# Antibody Fv variants against a BolA-like protein

The antibody covered a largely helical surface of a BolA-like protein, where alanine, valine and phenylalanine side chains lay beside charged residues. All structures and effects described here came from computational prediction, and none was confirmed by experiment.

Target sequence: MSTAGAPGPVAAAIAQKLSAAFVPVHLEVRNESASHNVPPGSETHFKVVIVSDKFEGAKLLDRHRVVNSALASELSGDVHALSIVAKSPSQWAQSSDVAPSPKCLGGSKK

Starting Fv: VH: EVQLVQSGAEVKKPGSSVKVSCKASGGSDSLYEYSWVRQAPGQGLEWMGGIFPILGKTNYAQKFQGRVTITADESTSTAYMELSSLRSEDTAVYYCAREDIALGGFDSWGQGTLVTVSS VL: NFMLTQPHSVSESPGKTVTISCTRSSGSIDKNGVYWYQQRPGSAPTTVIYRGYERPSGVPDRFSGSIDSSSNSASLTISGLKTEDEADYYCQSQDKRGSYYVFGGGTKLTVL

In silico complex, binder last:
């Protein structure tokens, strides 16, 4: 069982890849697997909040496309679900609220 | 293996413009940035600017701001660099270079395009 | 903006070791990454070191990179020098936002 400040290997890989690719001014990688019907200690469900200058002026769909592409190996492997909040610094300065991930009610869809 | 193939050498007069193309072929992946780097005769490498095509994001070196325009056509995997108000000091080999944005650094370079600016 | 300073030239005999320095004028060299390129005459550059120390496939392990945070510098070390190593070597780094790139002035390596 990891401590609150010790991310698992998948979370660490996600953080490293997103940091390298987007040089974000803000990055959160949240393992949300415990809210889903999966074994304890799983790294299968993540929420990413990422703020990068690279997103200024870009369409939301394109931002999600590049984040998914950066994490292609994780998404083809251990990660079953990825929730993305991808904002420009301008958008982040206006609002920093992050919507909750959908709740898992036992057997919920991936 | 990705290959970057640039347009051919050009001879230009002072005051004119030049547009160089760089086509990527082979292992194409839209998660790459393209940069333009020039090298005057006997001189070092000088970064001019770059583009991240999937997001349309460009950045330019301060020295070239206002004279350089970098564009890309994602559908043809081709990047372009246009340099205006040419002068003899712009005589150089112009390289395009590709960066995997997850790794940083340039993993592929075009063959170079010699642009000669003379009266 | 920042500058990367390299020695103009270095020389050494075959079989020996040479070190080429790259000093960054402002901002942290270890936080922004350092890349090394080899350019033989008449050819496009090729990458020999990623992120201060990693070698691409095909680059011999006698090429190594290091970073010294206290002097805000990076080094390229080439051991077991061969005549084919004679080339110009450039370091490169980026600003903290990753939007702007700078090359060092280049170092001409002569293998005598």
């Amino acid at each position: 069982m990891s401590t609150a400040g010790a991310p698992g290997p998948v979370a660490a890989a996600i953080a490293q890849k997103l940091s390298a690719a987007f040089v974000p001014v803000h990055l959160e990688v949240r393992n949300e697997s415990a809210s889903h019907n999966v074994p304890p200690g799983s790294e299968t469900h993540f929420k990413v909040v990422i703020v990068s200058d690279k997103f200024e002026g870009a369409k939301l769909l394109d931002r999600h496309r590049v984040v998914n592409s950066a994490l292609a190996s994780e998404l083809s492997g251990d990660v079953h679900a990825l929730s993305i909040v991808a904002k420009s610094p301008s958008q982040w300065a206006q609002s920093s609220d992050v919507a909750p991930s959908p709740k898992c009610l036992g057997g919920s869809k991936k | 293996e990705v290959q970057l193939v640039q347009s051919g050498a050009e001879v230009k007069k002072p005051g004119s413009s030049v547009k160089v193309s760089c086509k990527a072929s082979g292992g194409s992946d839209s998660l790459y940035e393209y940069s333009w780097v020039r090298q005057a005769p006997g001189q070092g490498l000088e970064w001019m600017g770059g583009i991240f095509p999937i997001l349309g994001k460009t950045n330019y070196a301060q020295k070239f701001q206002g004279r350089v325009t970098i564009t890309a056509d994602e559908s043809t995997s081709t990047a372009y660099m246009e340099l205006s108000s040419l002068r003899s000091e712009d005589t150089a080999v112009y390289y395009c270079a590709r960066e995997d944005i997850a790794l940083g650094g340039f993993d592929s370079w075009g063959q170079g395009t010699l642009v000669t600016v003379s009266s | 903006n920042f500058m990367l300073t390299q020695p103009h030239s270095v020389s050494e005999s075959p079989g020996k070791t040479v070190t080429i320095s790259c000093t960054r004028s402002s901002g942290s060299i270890d936080k922004n990454g350092v890349y090394w390129y080899q350019q033989r005459p008449g050819s496009a550059p090729t990458t020999v070191i990623y992120r201060g120390y990693e070698r691409p496939s095909g680059v011999p392990d006698r090429f190594s990179g290091s970073i010294d945070s206290s002097s805000n510098s990076a080094s390229l070390t080439i051991s077991g020098l061969k005549t084919e190593d004679e080339a110009d070597y450039y370091c490169q780094s980026q600003d903290k936002r990753g939007s702007y790139y700078v090359f060092g002035g280049g170092t001409k390596l002569t293998v005598l």

The prefixes H: and L: mark the binder's heavy and light chains, and target residues have no prefix. Numbering is sequential along each chain and follows no antibody scheme.

## I to L at position H:101

In CDR-H3 of the starting design, H:I101 rested against the helical residues A21 and F22. With leucine there, predicted affinity increased greatly, and the substitution was carried forward. H:L101 touched only A21, while L:R97 gained contact with V25. Moving the branch away from the backbone may have let the loops settle better, although the contacts alone did not explain so large a gain.

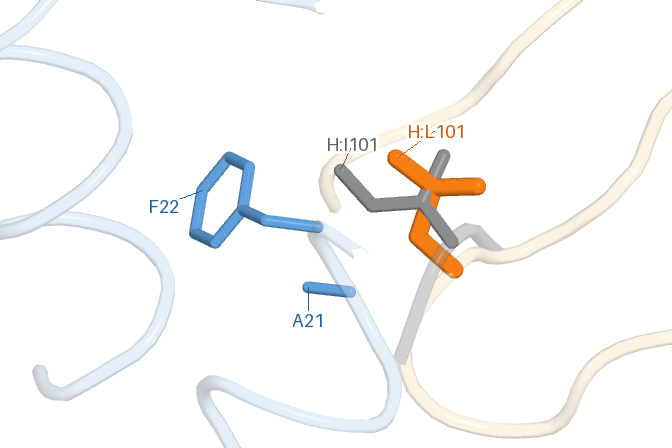
I to L at position H:101 beside A21 and F22, with the old side chain gray, the new one orange and target residues blue. In every panel, a dashed line is a polar contact in that particular model; only those that persist from model to model count as bonds in the text.

## S to N at position L:99

L:S99 in CDR-L3 only grazed D53. Asparagine made predicted binding stronger and joined H:L101 in the best design so far. L:N99 lay against D53 and formed a hydrogen bond to it, probably because the longer amide side chain reached an acceptor too distant for serine.

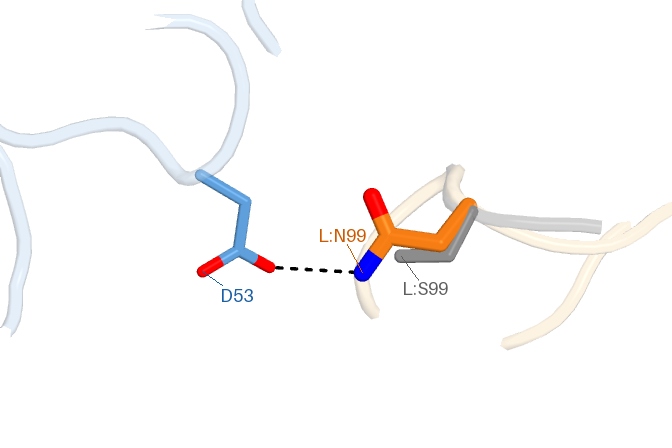
S to N at position L:99, shown with D53.

## A to P at position H:102

Proline replaced H:A102, a CDR-H3 residue in marginal contact with A20. Predicted affinity decreased sharply. H:P102 made no lasting target contact, and the antibody adopted a different pose. Proline restricts the backbone and lacks an amide hydrogen, so it may have distorted the loop.

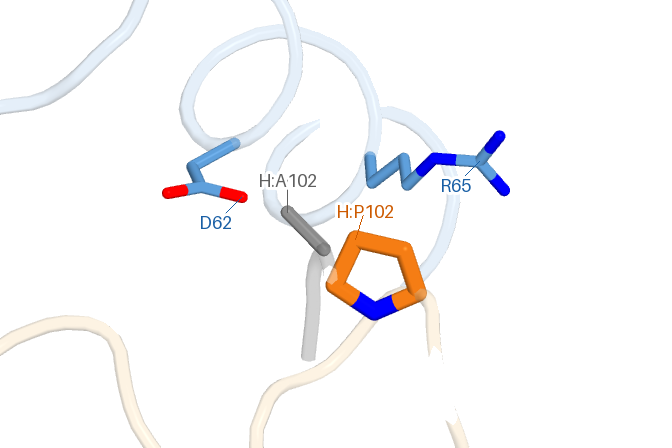
A to P at position H:102 with D62 and R65, the earlier binder overlaid on the new pose.

## L to Q at position H:31

H:L31 in CDR-H1 covered F22, V66, S69 and A70. Predicted binding was weaker with glutamine. H:Q31 formed a hydrogen bond to S69 but gave up the leucine's packing. Elsewhere, H:F52 met F22, H:I54 met D62 and H:L101 met A70. These additions apparently could not replace a hydrophobic side chain on this mostly nonpolar patch.

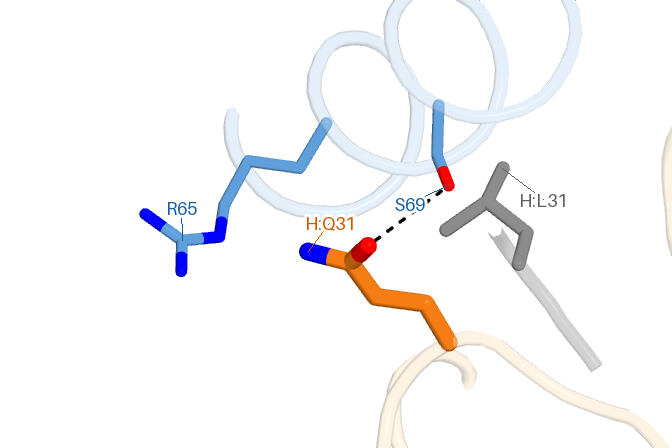
L to Q at position H:31 with R65 and S69, the earlier binder overlaid on the new pose.

## R to Y at position L:97

L:R97 in CDR-L3 formed a salt bridge with D53. Exchanging it for tyrosine caused a large decrease in predicted affinity. The antibody could not be placed reliably, leaving its new contacts unknown. Loss of the positive charge opposite the aspartate was a likely cause.

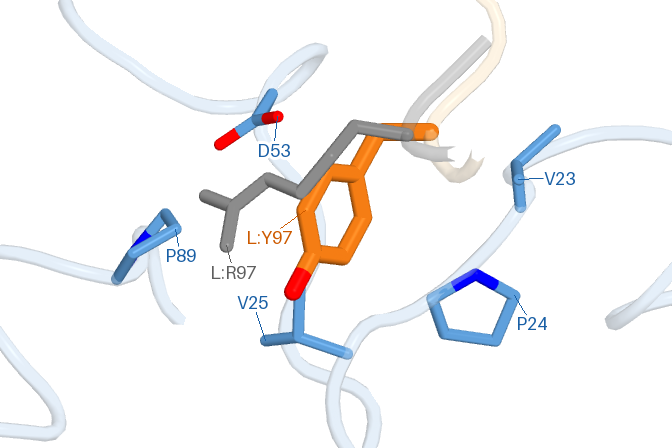
R to Y at position L:97, overlaid on the earlier pose with V23, P24, V25, D53 and P89.

## N to G at position L:32

L:N32 in CDR-L1 had no consistent contact with the target. Glycine left predicted affinity essentially unchanged and was not carried forward. L:G32 did not engage the target either, suggesting that this side chain contributed little.

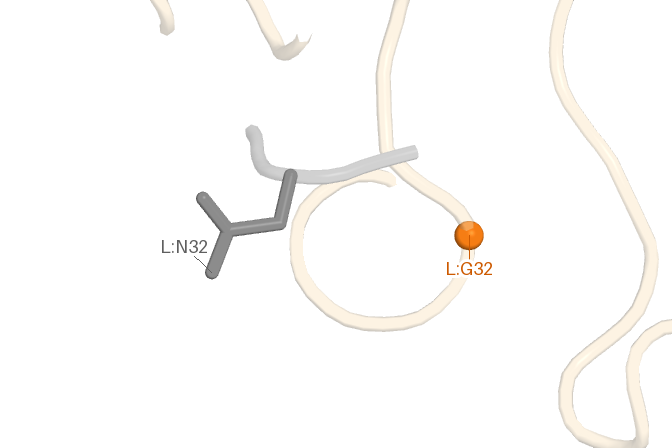
N to G at position L:32, the earlier binder overlaid on the new pose, with no target residue near enough to draw.

## R to S at position L:97

Serine took the place of the arginine paired with D53. Predicted binding became much weaker, and no dependable pose emerged. A short, neutral side chain presumably supplied neither the reach nor the charge for that pairing.

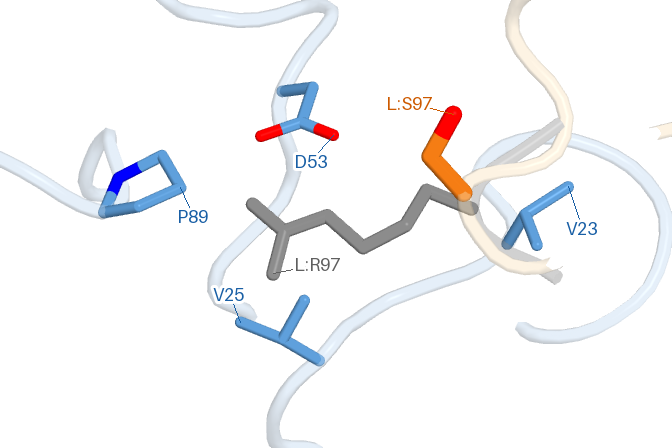
R to S at position L:97, overlaid on the earlier pose with V23, V25, D53 and P89.

## R to G at position L:97

Glycine removed the side chain that bridged to D53 altogether. Predicted affinity decreased steeply, and the antibody's placement was again uncertain. Added loop flexibility may have contributed, but the similar results for tyrosine, serine and glycine pointed to the missing salt bridge as the shared cause.

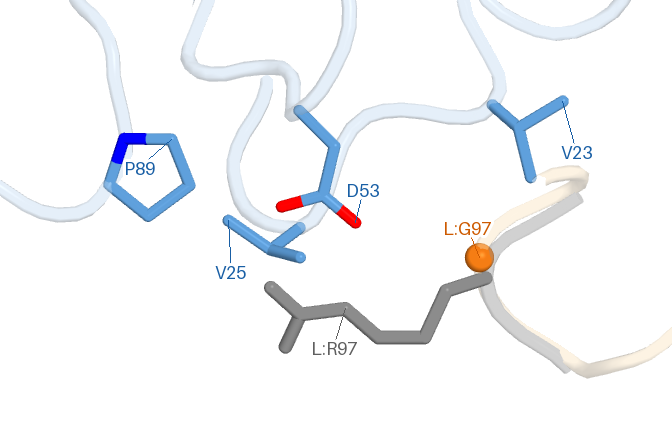
R to G at position L:97, overlaid on the earlier pose with V23, V25, D53 and P89.

## L to E at position H:55

H:L55 in CDR-H2 nestled among K54, F55, A58, D62 and V66. The glutamate variant had far weaker predicted binding and gave no trustworthy pose. Despite the nearby lysine, a carboxylate was probably costly to bury among nonpolar groups and close to the acidic D62.

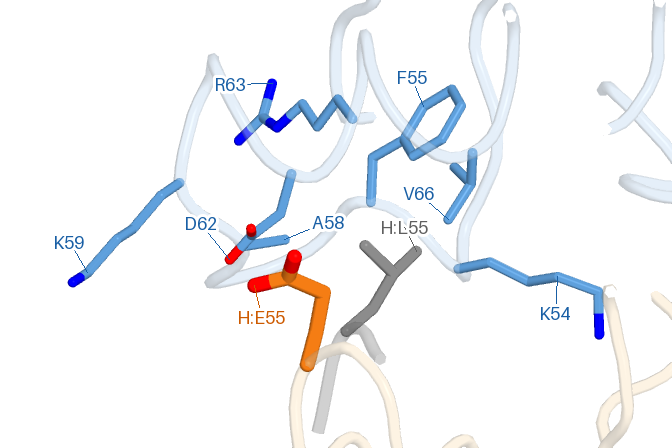
L to E at position H:55, overlaid on the earlier pose with K54, F55, A58, K59, D62, R63 and V66.

## L to I at position H:55

The same leucine, touching K54, F55, A58, D62 and V66, was changed to its isomer isoleucine. A large decrease in predicted affinity followed. H:I55 retained F55, A58 and V66 but lost K54 and D62, while H:L101 picked up K54. Hydrophobicity alone thus seemed insufficient: isoleucine branches nearer the backbone and may have fitted the site less well.

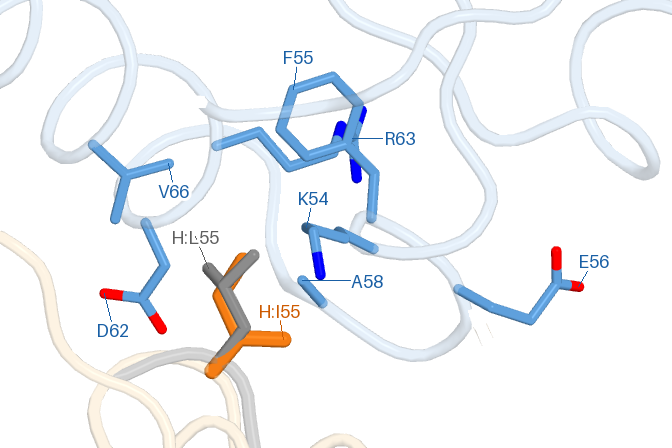
L to I at position H:55 among K54, F55, E56, A58, D62, R63 and V66.

## L to S at position H:31

Serine replaced the leucine lying across F22, V66, S69 and A70. Predicted affinity decreased relative to the best design so far. Like glutamine, H:S31 formed a hydrogen bond to S69, and contacts again appeared from H:F52 to F22, H:I54 to D62 and H:L101 to A70. L:N99 also lost its packing against D53. Polar residues of different lengths had now fared alike, implying that nonpolar coverage mattered more here than the hydrogen bond.

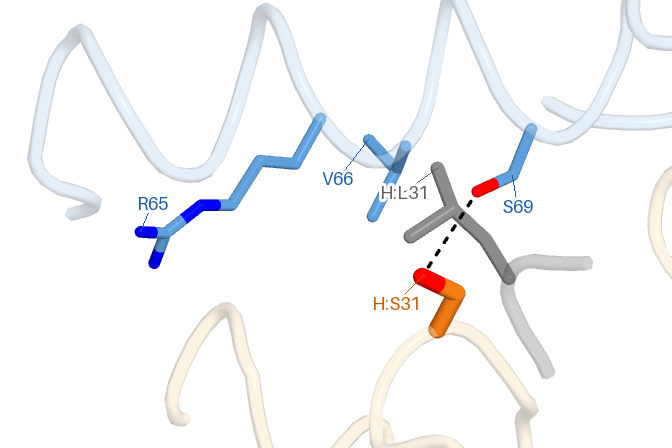
L to S at position H:31 with R65, V66 and S69, the earlier binder overlaid on the new pose.

## K to F at position L:96

L:K96 in CDR-L3 made only glancing contact with V23. Phenylalanine gave weaker predicted binding. L:F96 brushed V23 just as lightly, so the contacts did not account for the difference.

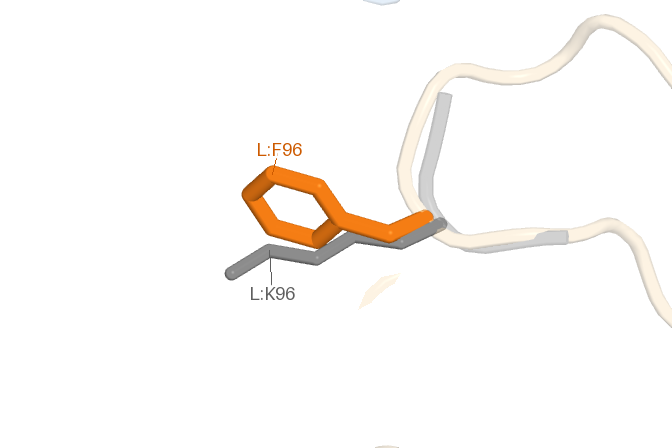
K to F at position L:96, with no target residue near enough to draw.

## R to W at position L:51

L:R51 in CDR-L2 had no persistent partner on the target. When it became tryptophan, predicted binding was much weaker. L:W51 found no partner either, leaving the result unexplained by contacts. The bulky ring or lost charge may have disturbed neighboring loops.

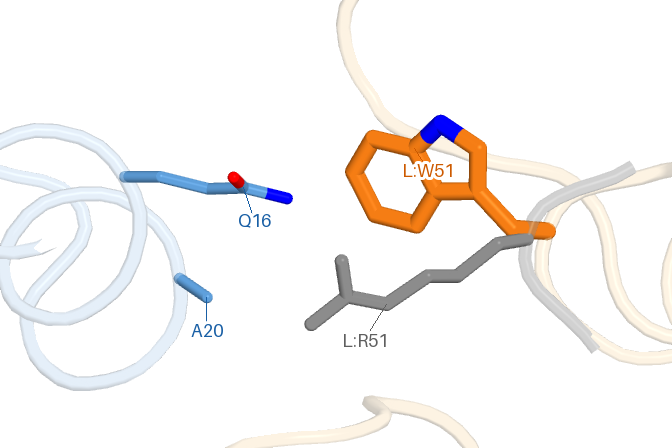
R to W at position L:51, shown with Q16 and A20.

## I to W at position H:54

H:I54 in CDR-H2 leaned on R65 and V66. Predicted affinity stayed about the same with tryptophan, and isoleucine was retained. H:W54 touched only V66. H:F52 gained F22, while H:L31 lost S69 and H:L55 lost K54. The interface appeared to accommodate the larger ring by redistributing contacts, without net benefit.

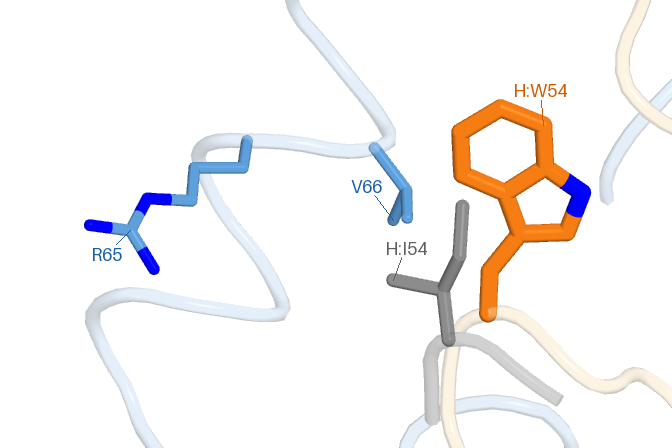
I to W at position H:54 beside R65 and V66.

## The design combining H:L101 and L:N99

The best design overall carried I to L at position H:101 and S to N at position L:99. Its predicted binding was far stronger than that of the start, and its interface was modelled with confidence.

Final Fv: VH: EVQLVQSGAEVKKPGSSVKVSCKASGGSDSLYEYSWVRQAPGQGLEWMGGIFPILGKTNYAQKFQGRVTITADESTSTAYMELSSLRSEDTAVYYCAREDLALGGFDSWGQGTLVTVSS VL: NFMLTQPHSVSESPGKTVTISCTRSSGSIDKNGVYWYQQRPGSAPTTVIYRGYERPSGVPDRFSGSIDSSSNSASLTISGLKTEDEADYYCQSQDKRGNYYVFGGGTKLTVL

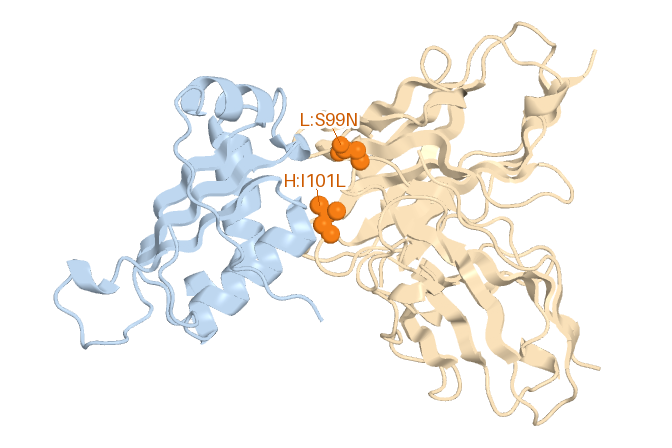
The whole final complex, with the target pale blue, the binder pale orange and the substituted side chains H:L101 and L:N99 as orange spheres.

The predictions favored hydrophobic coverage of the helical surface around V66, provided by H:L31, H:F52, H:I54 and H:L55. Leucine was preferred to polar residues at H:31, and even to isoleucine at H:55 and at H:101 beside A21. Position H:54 was more tolerant, accepting either isoleucine or tryptophan.

At D53, the predictions favored a positively charged arginine at L:97 supported by a hydrogen-bonding asparagine at L:99. The neighboring K54 formed a salt bridge with H:E33 and also touched H:F52 and H:K57, although these positions were not varied.

The changes to avoid, as modelled, were polar or charged side chains in place of H:L31 or H:L55, altered branching at H:55, neutral residues at L:97 and proline at H:102. Aromatic replacements for L:R51 and L:K96 were also disfavored, even though those residues made little direct contact with the target.